# Designing a minibinder for succinate-semialdehyde dehydrogenase

The target is succinate-semialdehyde dehydrogenase/glutarate-semialdehyde dehydrogenase from Hyphomicrobiales.

Target sequence: MTAYPDTQLFIDGAWRPASTGRAIDVFDPATGRRIGSVAWADRADLDEALSAAERGFSIWSRTSAYDRAKLMRRAADILRGRADEIAIIMTMEQGKPLEQSRLETLAGADIIDWFAGEAQRAYGSR

Starting binder: HKANWELVDEFKKEPRKDFFELYERMKGMSRKERMEAAKKFARELFDKIKKFQLKHKINGPFFSFREPGIMVFILLVL

All structures and binding effects described here are computed predictions rather than measurements.

## Across the binder's three helices

Trial 1. Binder R31 rests on target F57 and S61, binder R43 pairs with target D47, and binder R66 pairs with target E93. How does the R31M, R43N, R66V variant fare against the starting design?

Prediction: About equally, so the start remains the working design. Both salt bridges disappear, but M31 keeps its packing, N43 hydrogen-bonds to target R43, and V66 touches target M90. These arginines appear replaceable, although gains and losses could cancel.

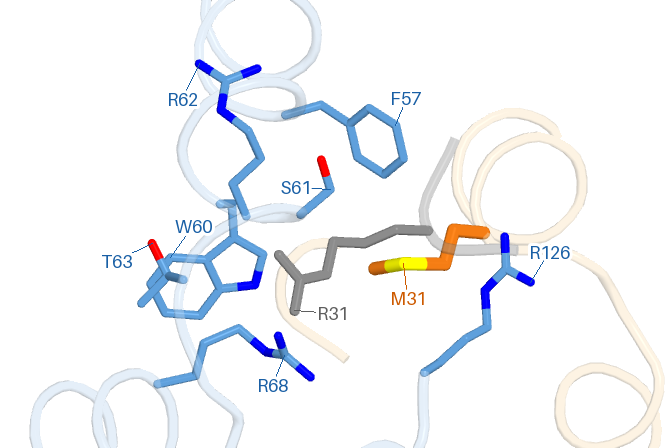
R31M near target F57, S61 and R68, with the old side chain gray, the new one orange and target residues blue. The close-ups each come from a single predicted structure, whose polar contacts are dashed; the text counts only contacts that most of the models share.

Trial 2. Binder N59 grazes target I24, R66 meets target M90 and E93, and V77 lies against target W60 and M72. Do N59Q, R66F and V77I improve, impair or maintain binding?

Prediction: They likely improve it, and all three enter the working design. Q59 packs against target I24, F66 trades a salt bridge for contact with target L79 and T105, and I77 keeps its packing partners. Fuller nonpolar packing may explain the gain, but no single mutation can be credited.

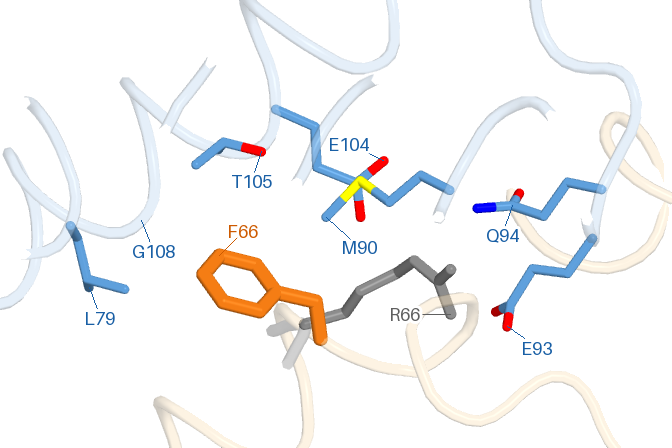
R66F among target L79, M90, E93 and T105.

Trial 3. Binder W5 covers target Q94 through P97 and Q100, while binder R43 pairs with target D47. G60 skims target V38, and I77 meets target W60 and M72. What happens with W5R, R43S, G60S and I77L?

Prediction: Binding gets much weaker. R5 hardly engages the target loop, and S43 has only a hydrogen bond to target R43. Binder S60 and L77 change little locally. Losing tryptophan's broad, flat surface is a plausible cause.

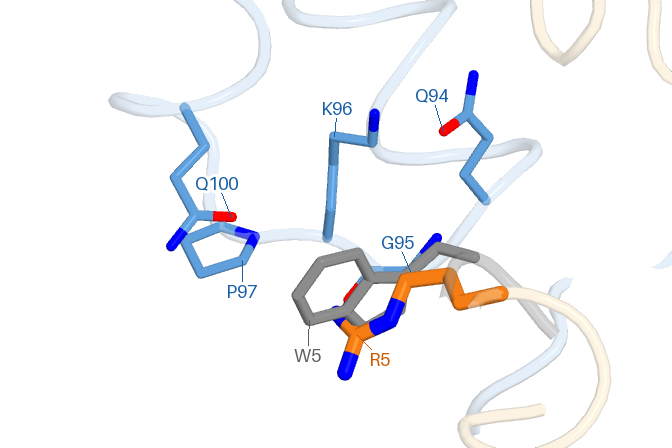
W5R beside target Q94, K96, P97 and Q100.

Trial 4. On binder helix 3, F66 contacts target L79, M90 and T105, L76 contacts target L50, and I77 contacts target W60 and M72. Would adopting F66I, L76K and I77L improve the working design?

Prediction: No, a large setback. Binder L77 keeps its packing, but I66 and K76 make only glancing contact. The cost may come from thinner packing and from placing a charge where leucine met a nonpolar surface.

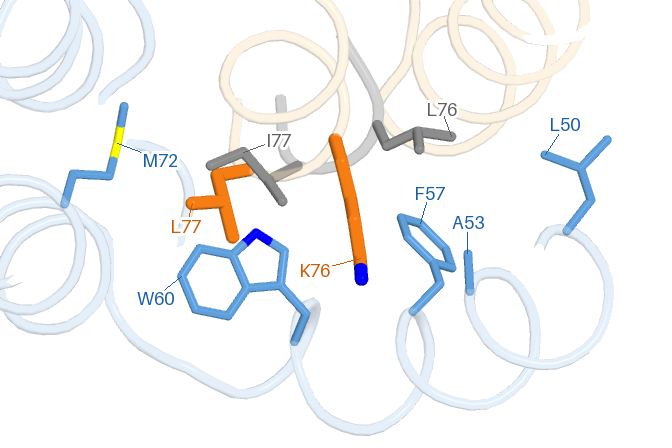
I77L and L76K near target L50, W60 and M72.

## The binder's loop and surrounding helices

Trial 5. Binder F20 and K27 brush target F115 and E118, respectively. Q53 rests on target W40, and loop residue F63 on target I86, I89 and M90. How does the F20M, K27R, Q53N, F63W variant bind?

Prediction: More weakly than the working design. W63 adds packing with target Y4 and E93, and R27 pairs with target E118, while binder M20 and N53 lose contact. The additions apparently fail to offset the losses or the cost of fitting a larger ring.

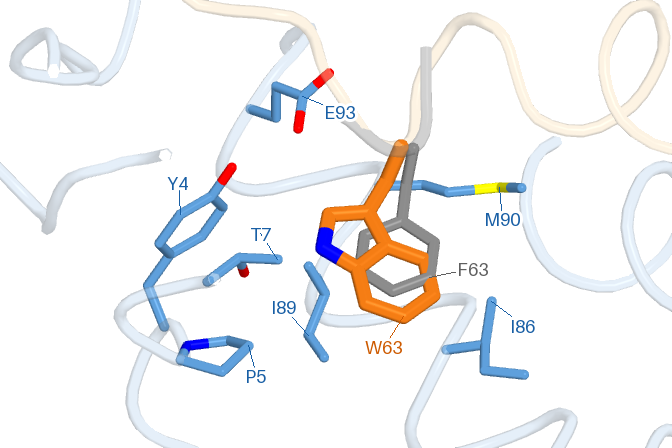
F63W among target Y4, I86, I89, M90 and E93.

Trial 6. Binder D9 and D47 form salt bridges with target K96 and R43, respectively. F20 grazes target F115, and K50 contacts target W40 and A41. How does the D9M, F20V, D47Y, K50E variant fare?

Prediction: It fares worse. Both salt bridges go, and V20 has no lasting contact. Y47 packs against target R43 and E50 pairs with it, but one new charge pair probably cannot replace everything removed.

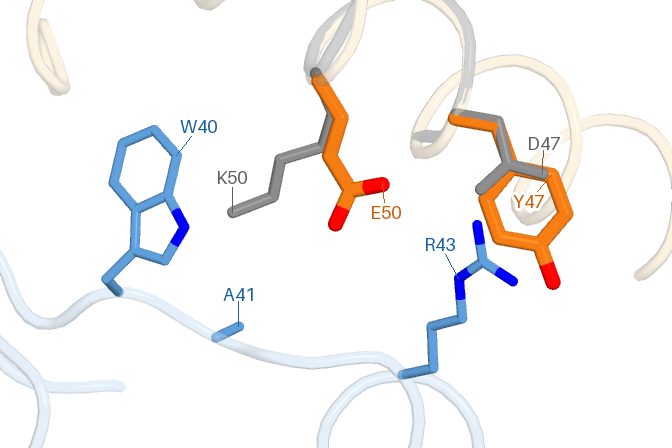
K50E and D47Y beside target W40, A41 and R43.

Trial 7. Binder W5 spans target Q94 through P97 and Q100, and binder R43 pairs with target D47. Q53 touches target W40, and I77 target W60 and M72. Do W5Y, R43Q, Q53M and I77L improve, impair or maintain binding?

Prediction: They likely impair it. Binder M53 and L77 keep their partners, but Y5 misses target Q100, and Q43 replaces the salt bridge with hydrogen bonds. The smaller ring or the lost charge could be responsible.

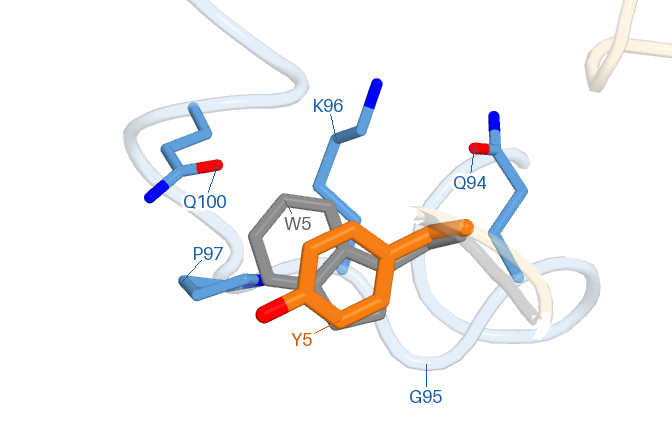
W5Y beside target Q94, P97 and Q100.

Trial 8. Binder K12 pairs with target E104, F66 sits among target L79, M90 and T105, and I77 meets target W60 and M72. What happens with K12H, F66S and I77V?

Prediction: Binding gets weaker. Binder H12 and S66 make no stable contacts, whereas V77 retains its partners. Giving up a salt bridge and nonpolar packing together is the likely reason.

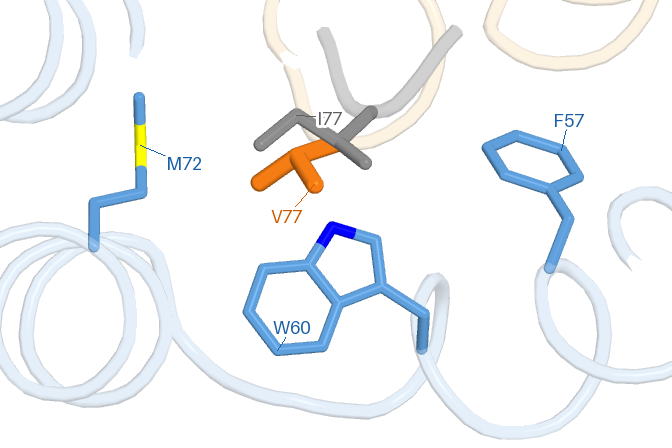
I77V near target F57, W60 and M72.

Trial 9. Binder F46 covers target A41 through R43 and L46. Binder F63 and F66 both lean on the patch around target M90. Would switching to F46L, F63Y and F66M improve the working design?

Prediction: No, a lateral change that is not kept. Binder L46 contacts only target L46, Y63 reaches target P5, and M66 preserves phenylalanine's partners. A flexible nonpolar chain seems able to replace the ring at binder position 66.

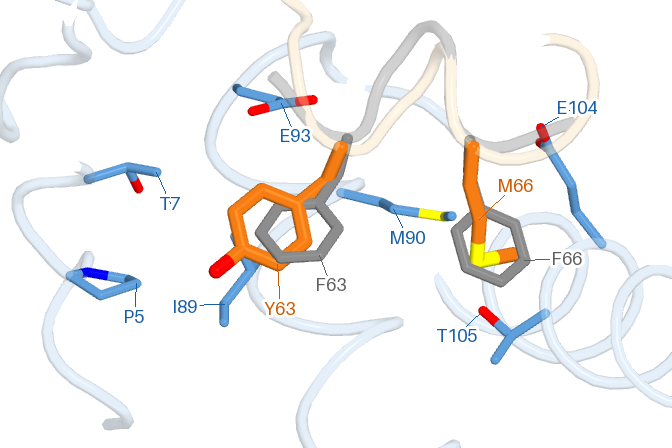
F63Y and F66M near target P5, I89, M90 and T105.

Trial 10. Binder A3 and A38 have no regular target partners. F63 lies on target I86, I89 and M90, and E67 skims target E104. How does the A3S, A38K, F63H, E67N variant bind?

Prediction: More tightly, and all four mutations join the working design. H63 adds a hydrogen bond to target E93, and N67 bonds to the backbone of target E104. S3 stays uninvolved, while K38 grazes target F57. Supplying hydrogen-bond donors and removing a negative charge plausibly suits this acidic region.

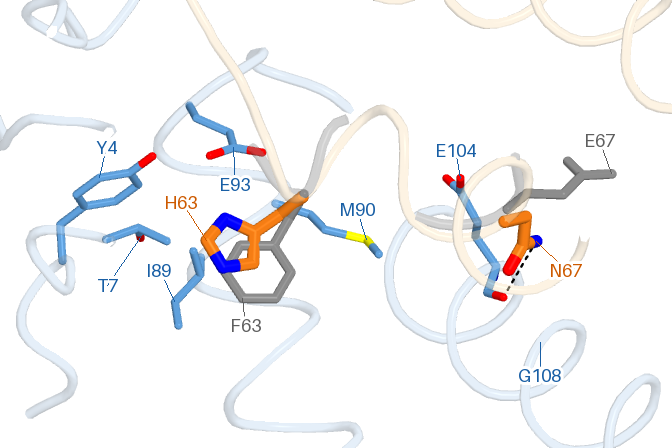
F63H and E67N near target M90, E93 and E104.

Trial 11. Binder R16 brushes target I111, Q59 now only skims target I24 through F27, and F66 contacts target L79, M90 and T105. How does the R16Y, Q59D, F66V variant fare?

Prediction: About equally, and the working design stands. Binder Y16 and D59 remain peripheral, and V66 loses the ring's packing. The contacts do not explain this tolerance, which cautions against treating F66 as essential.

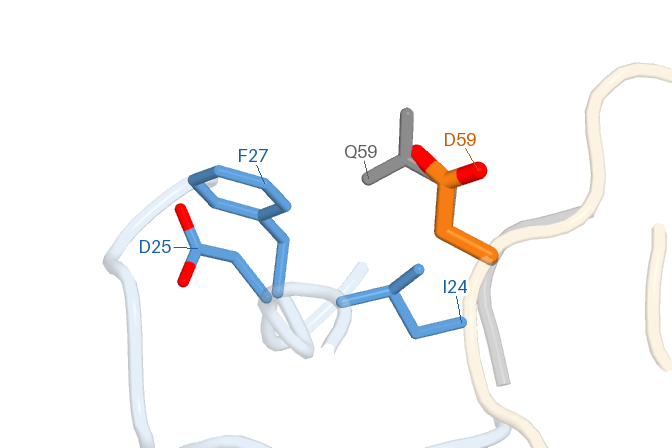
Q59D beside target I24, D25 and F27.

Trial 12. Binder Q53 rests on target W40, while binder E44 and G60 lack consistent contacts. Do E44D, Q53L and G60I improve, impair or maintain binding?

Prediction: They likely improve it, and all three are carried forward. D44 stays uninvolved, and L53 and I60 only brush the target around W40. Nearby, binder Q59 gains a hydrogen bond to the backbone of target D25, and P61 packs against target V26 and V38. Replacing flexible glycine may settle the loop, though that mutation is not tested alone.

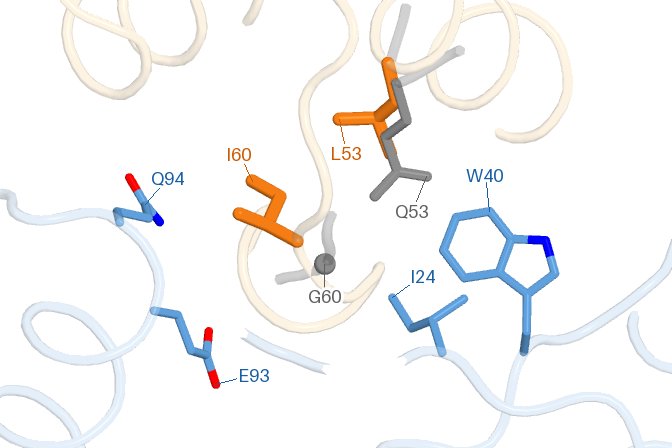
G60I and Q53L near target I24, W40, E93 and Q94.

## Helix faces and ends

Trial 13. Binder F19 contacts target F115, A42 contacts target L50, L53 grazes target W40, and I70 fits against target G108 and I112. What happens with F19P, A42G, L53I and I70D?

Prediction: Binding gets far weaker. I53 packs against target W40, but the other three lose their contacts. Proline and glycine can destabilize helices, and aspartate is costly to bury against a nonpolar surface, so several causes are plausible.

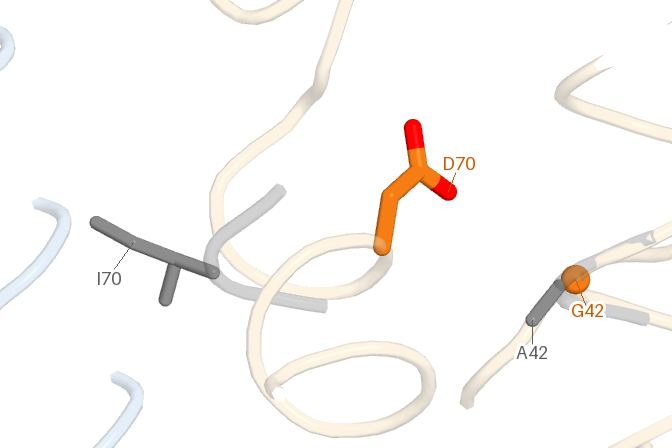
I70D and A42G, with the old binder overlaid on the new pose and no target residue near enough to draw.

Trial 14. Binder Y23 rests on target F115 and hydrogen-bonds to target E118. E36 lies near target E54, Q59 contacts target D25 and F27, and M71 brushes target I111. Would Y23L, E36K, Q59H and M71K improve the working design?

Prediction: No, a major setback. L23 keeps its packing, but binder positions 23 and 59 lose their hydrogen bonds. Neither lysine finds a partner, and binder F66 loses its packing. These losses probably outweigh any relief of repulsion near target E54.

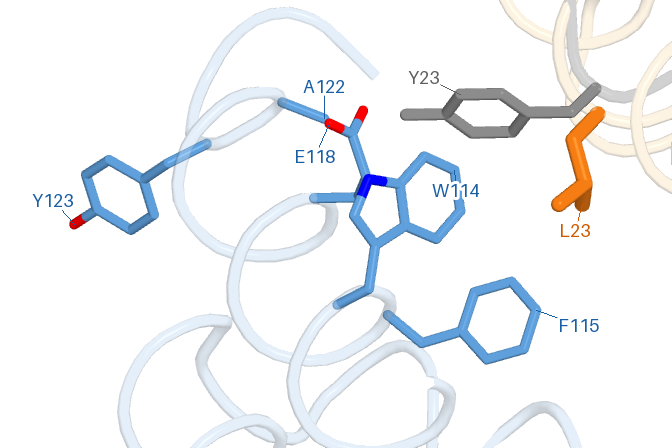
Y23L beside target F115 and E118.

Trial 15. Binder W5 covers target Q94 through P97 and Q100, N67 bonds to the backbone at target E104 and G108, and I77 meets target W60 and M72. How does the W5Y, N67E, I77F variant bind?

Prediction: More weakly than the working design. Y5 misses target Q100, E67 loses the hydrogen bonds, and F77 exchanges target W60 for target L71. Each could contribute, as could returning an acid to the vicinity of target E104.

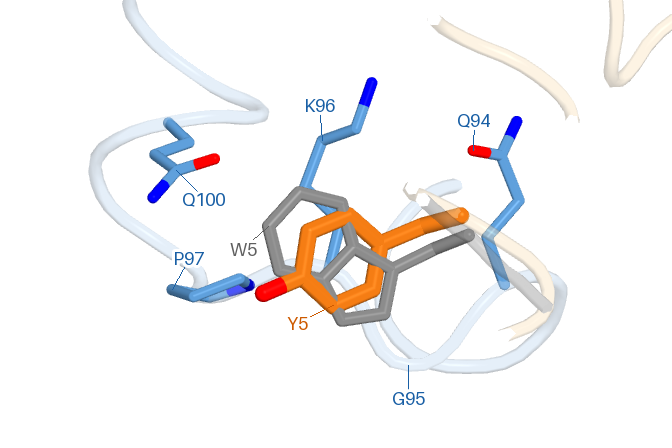
W5Y alongside target G95, K96, P97 and Q100.

Trial 16. Binder D9 pairs with target K96, A42 touches target L50, and binder R43 pairs with target D47. How does the D9L, A42G, R43I variant fare?

Prediction: Far worse. No reliable bound arrangement emerges, so new contacts cannot be assigned. Removing two salt bridges while loosening binder helix 2 with glycine is one possible explanation.

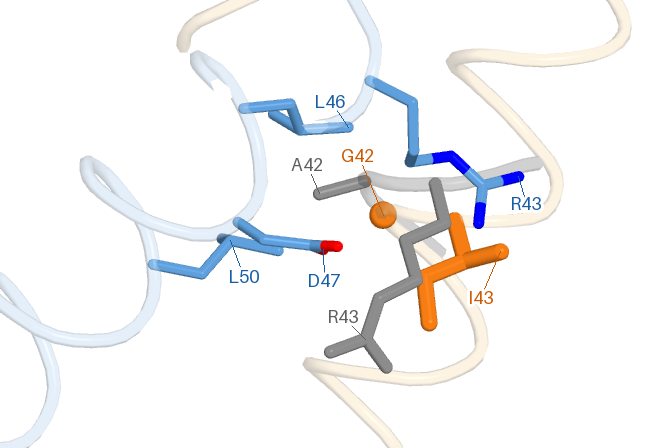
R43I and A42G overlaid on the earlier design's pose, near target R43, L46, D47 and L50.

Trial 17. Binder W5 lies over target Q94 through P97 and Q100, and H56 has no regular partner. H63 touches target V38 and hydrogen-bonds to target E93. Do W5Y, H56Y and H63F improve, impair or maintain binding?

Prediction: They likely impair it greatly. Y5 again misses target Q100, and Y56 stays uninvolved. F63 regains nonpolar packing but bonds to target E93 only through backbone. This suggests that histidine's polar ring matters, though W5Y may share the blame.

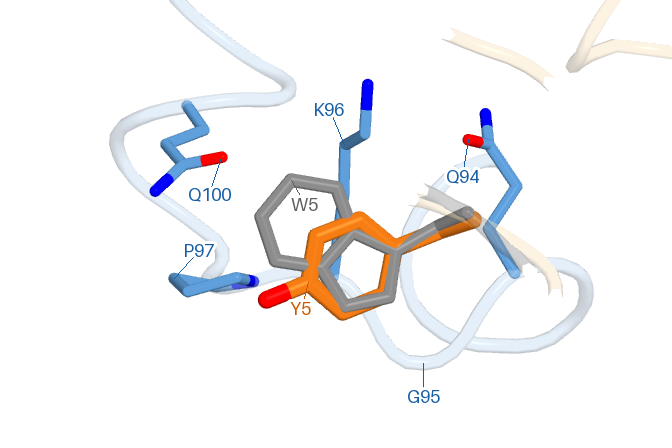
W5Y near target Q94, K96 and Q100.

Trial 18. Binder R31 rests on target F57, R34 has no lasting contact, and I77 lies against target W60 and M72. What happens with R31M, R34Q and I77E?

Prediction: Binding gets much weaker. M31 packs against target F57 and S61, Q34 stays uninvolved, and E77 scarcely reaches isoleucine's partners. Since R31M is tolerated in trial 1, a charge facing this nonpolar patch is the leading suspect.

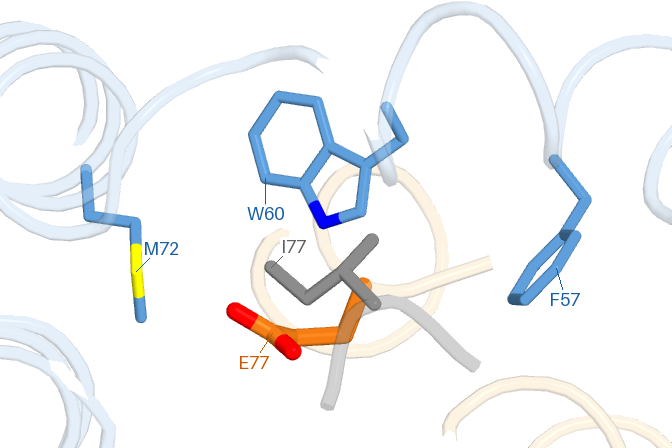
I77E beside target F57, W60 and M72.

## What this target wants from a binder

The best design comes from trial 12 and is predicted to bind far better than the start. It carries A3S, A38K, E44D, Q53L, N59Q, G60I, F63H, R66F, E67N and V77I, and its interface is modelled with confidence.

Final binder: HKSNWELVDEFKKEPRKDFFELYERMKGMSRKERMEAKKKFARDLFDKIKKFLLKHKIQIPFHSFFNPGIMVFILLIL

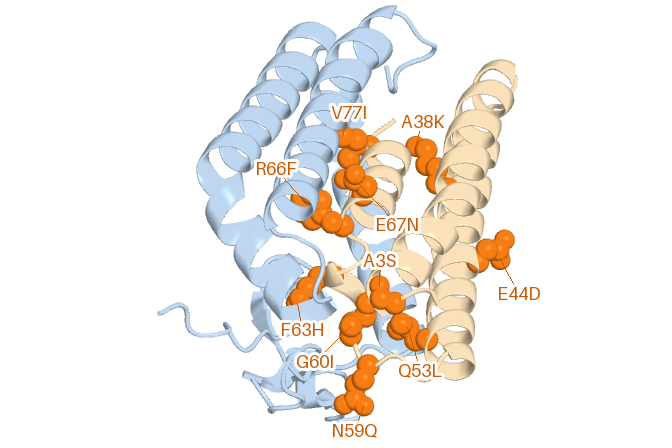
The final complex, with the target pale blue, the binder pale orange and side chains that differ from the start as orange spheres.

The predictions favor aromatic side chains on binder helix 1: W5 over the target loop around K96, with F19 and Y23 against target F115. On helix 3 they favor aliphatic ones: I70 against target G108 and I112, L76 against target L50, and I77 against target W60 and M72. Binder position 66 packs well as phenylalanine or methionine, although valine can be tolerated.

They also favor matched polar groups. Binder H63 and N67 hydrogen-bond to target E93 and the backbone around target E104, and Q59 bonds to the backbone of target D25, perhaps helped by binder I60. Binder D9, K12, K39 and D47 pair with target K96, E104, E54 and R43, respectively.

The predictions disfavor charges on the nonpolar face of helix 3, glycine or proline at helical contact sites, and replacing binder W5. Because every trial combines mutations, each of these preferences remains an inference.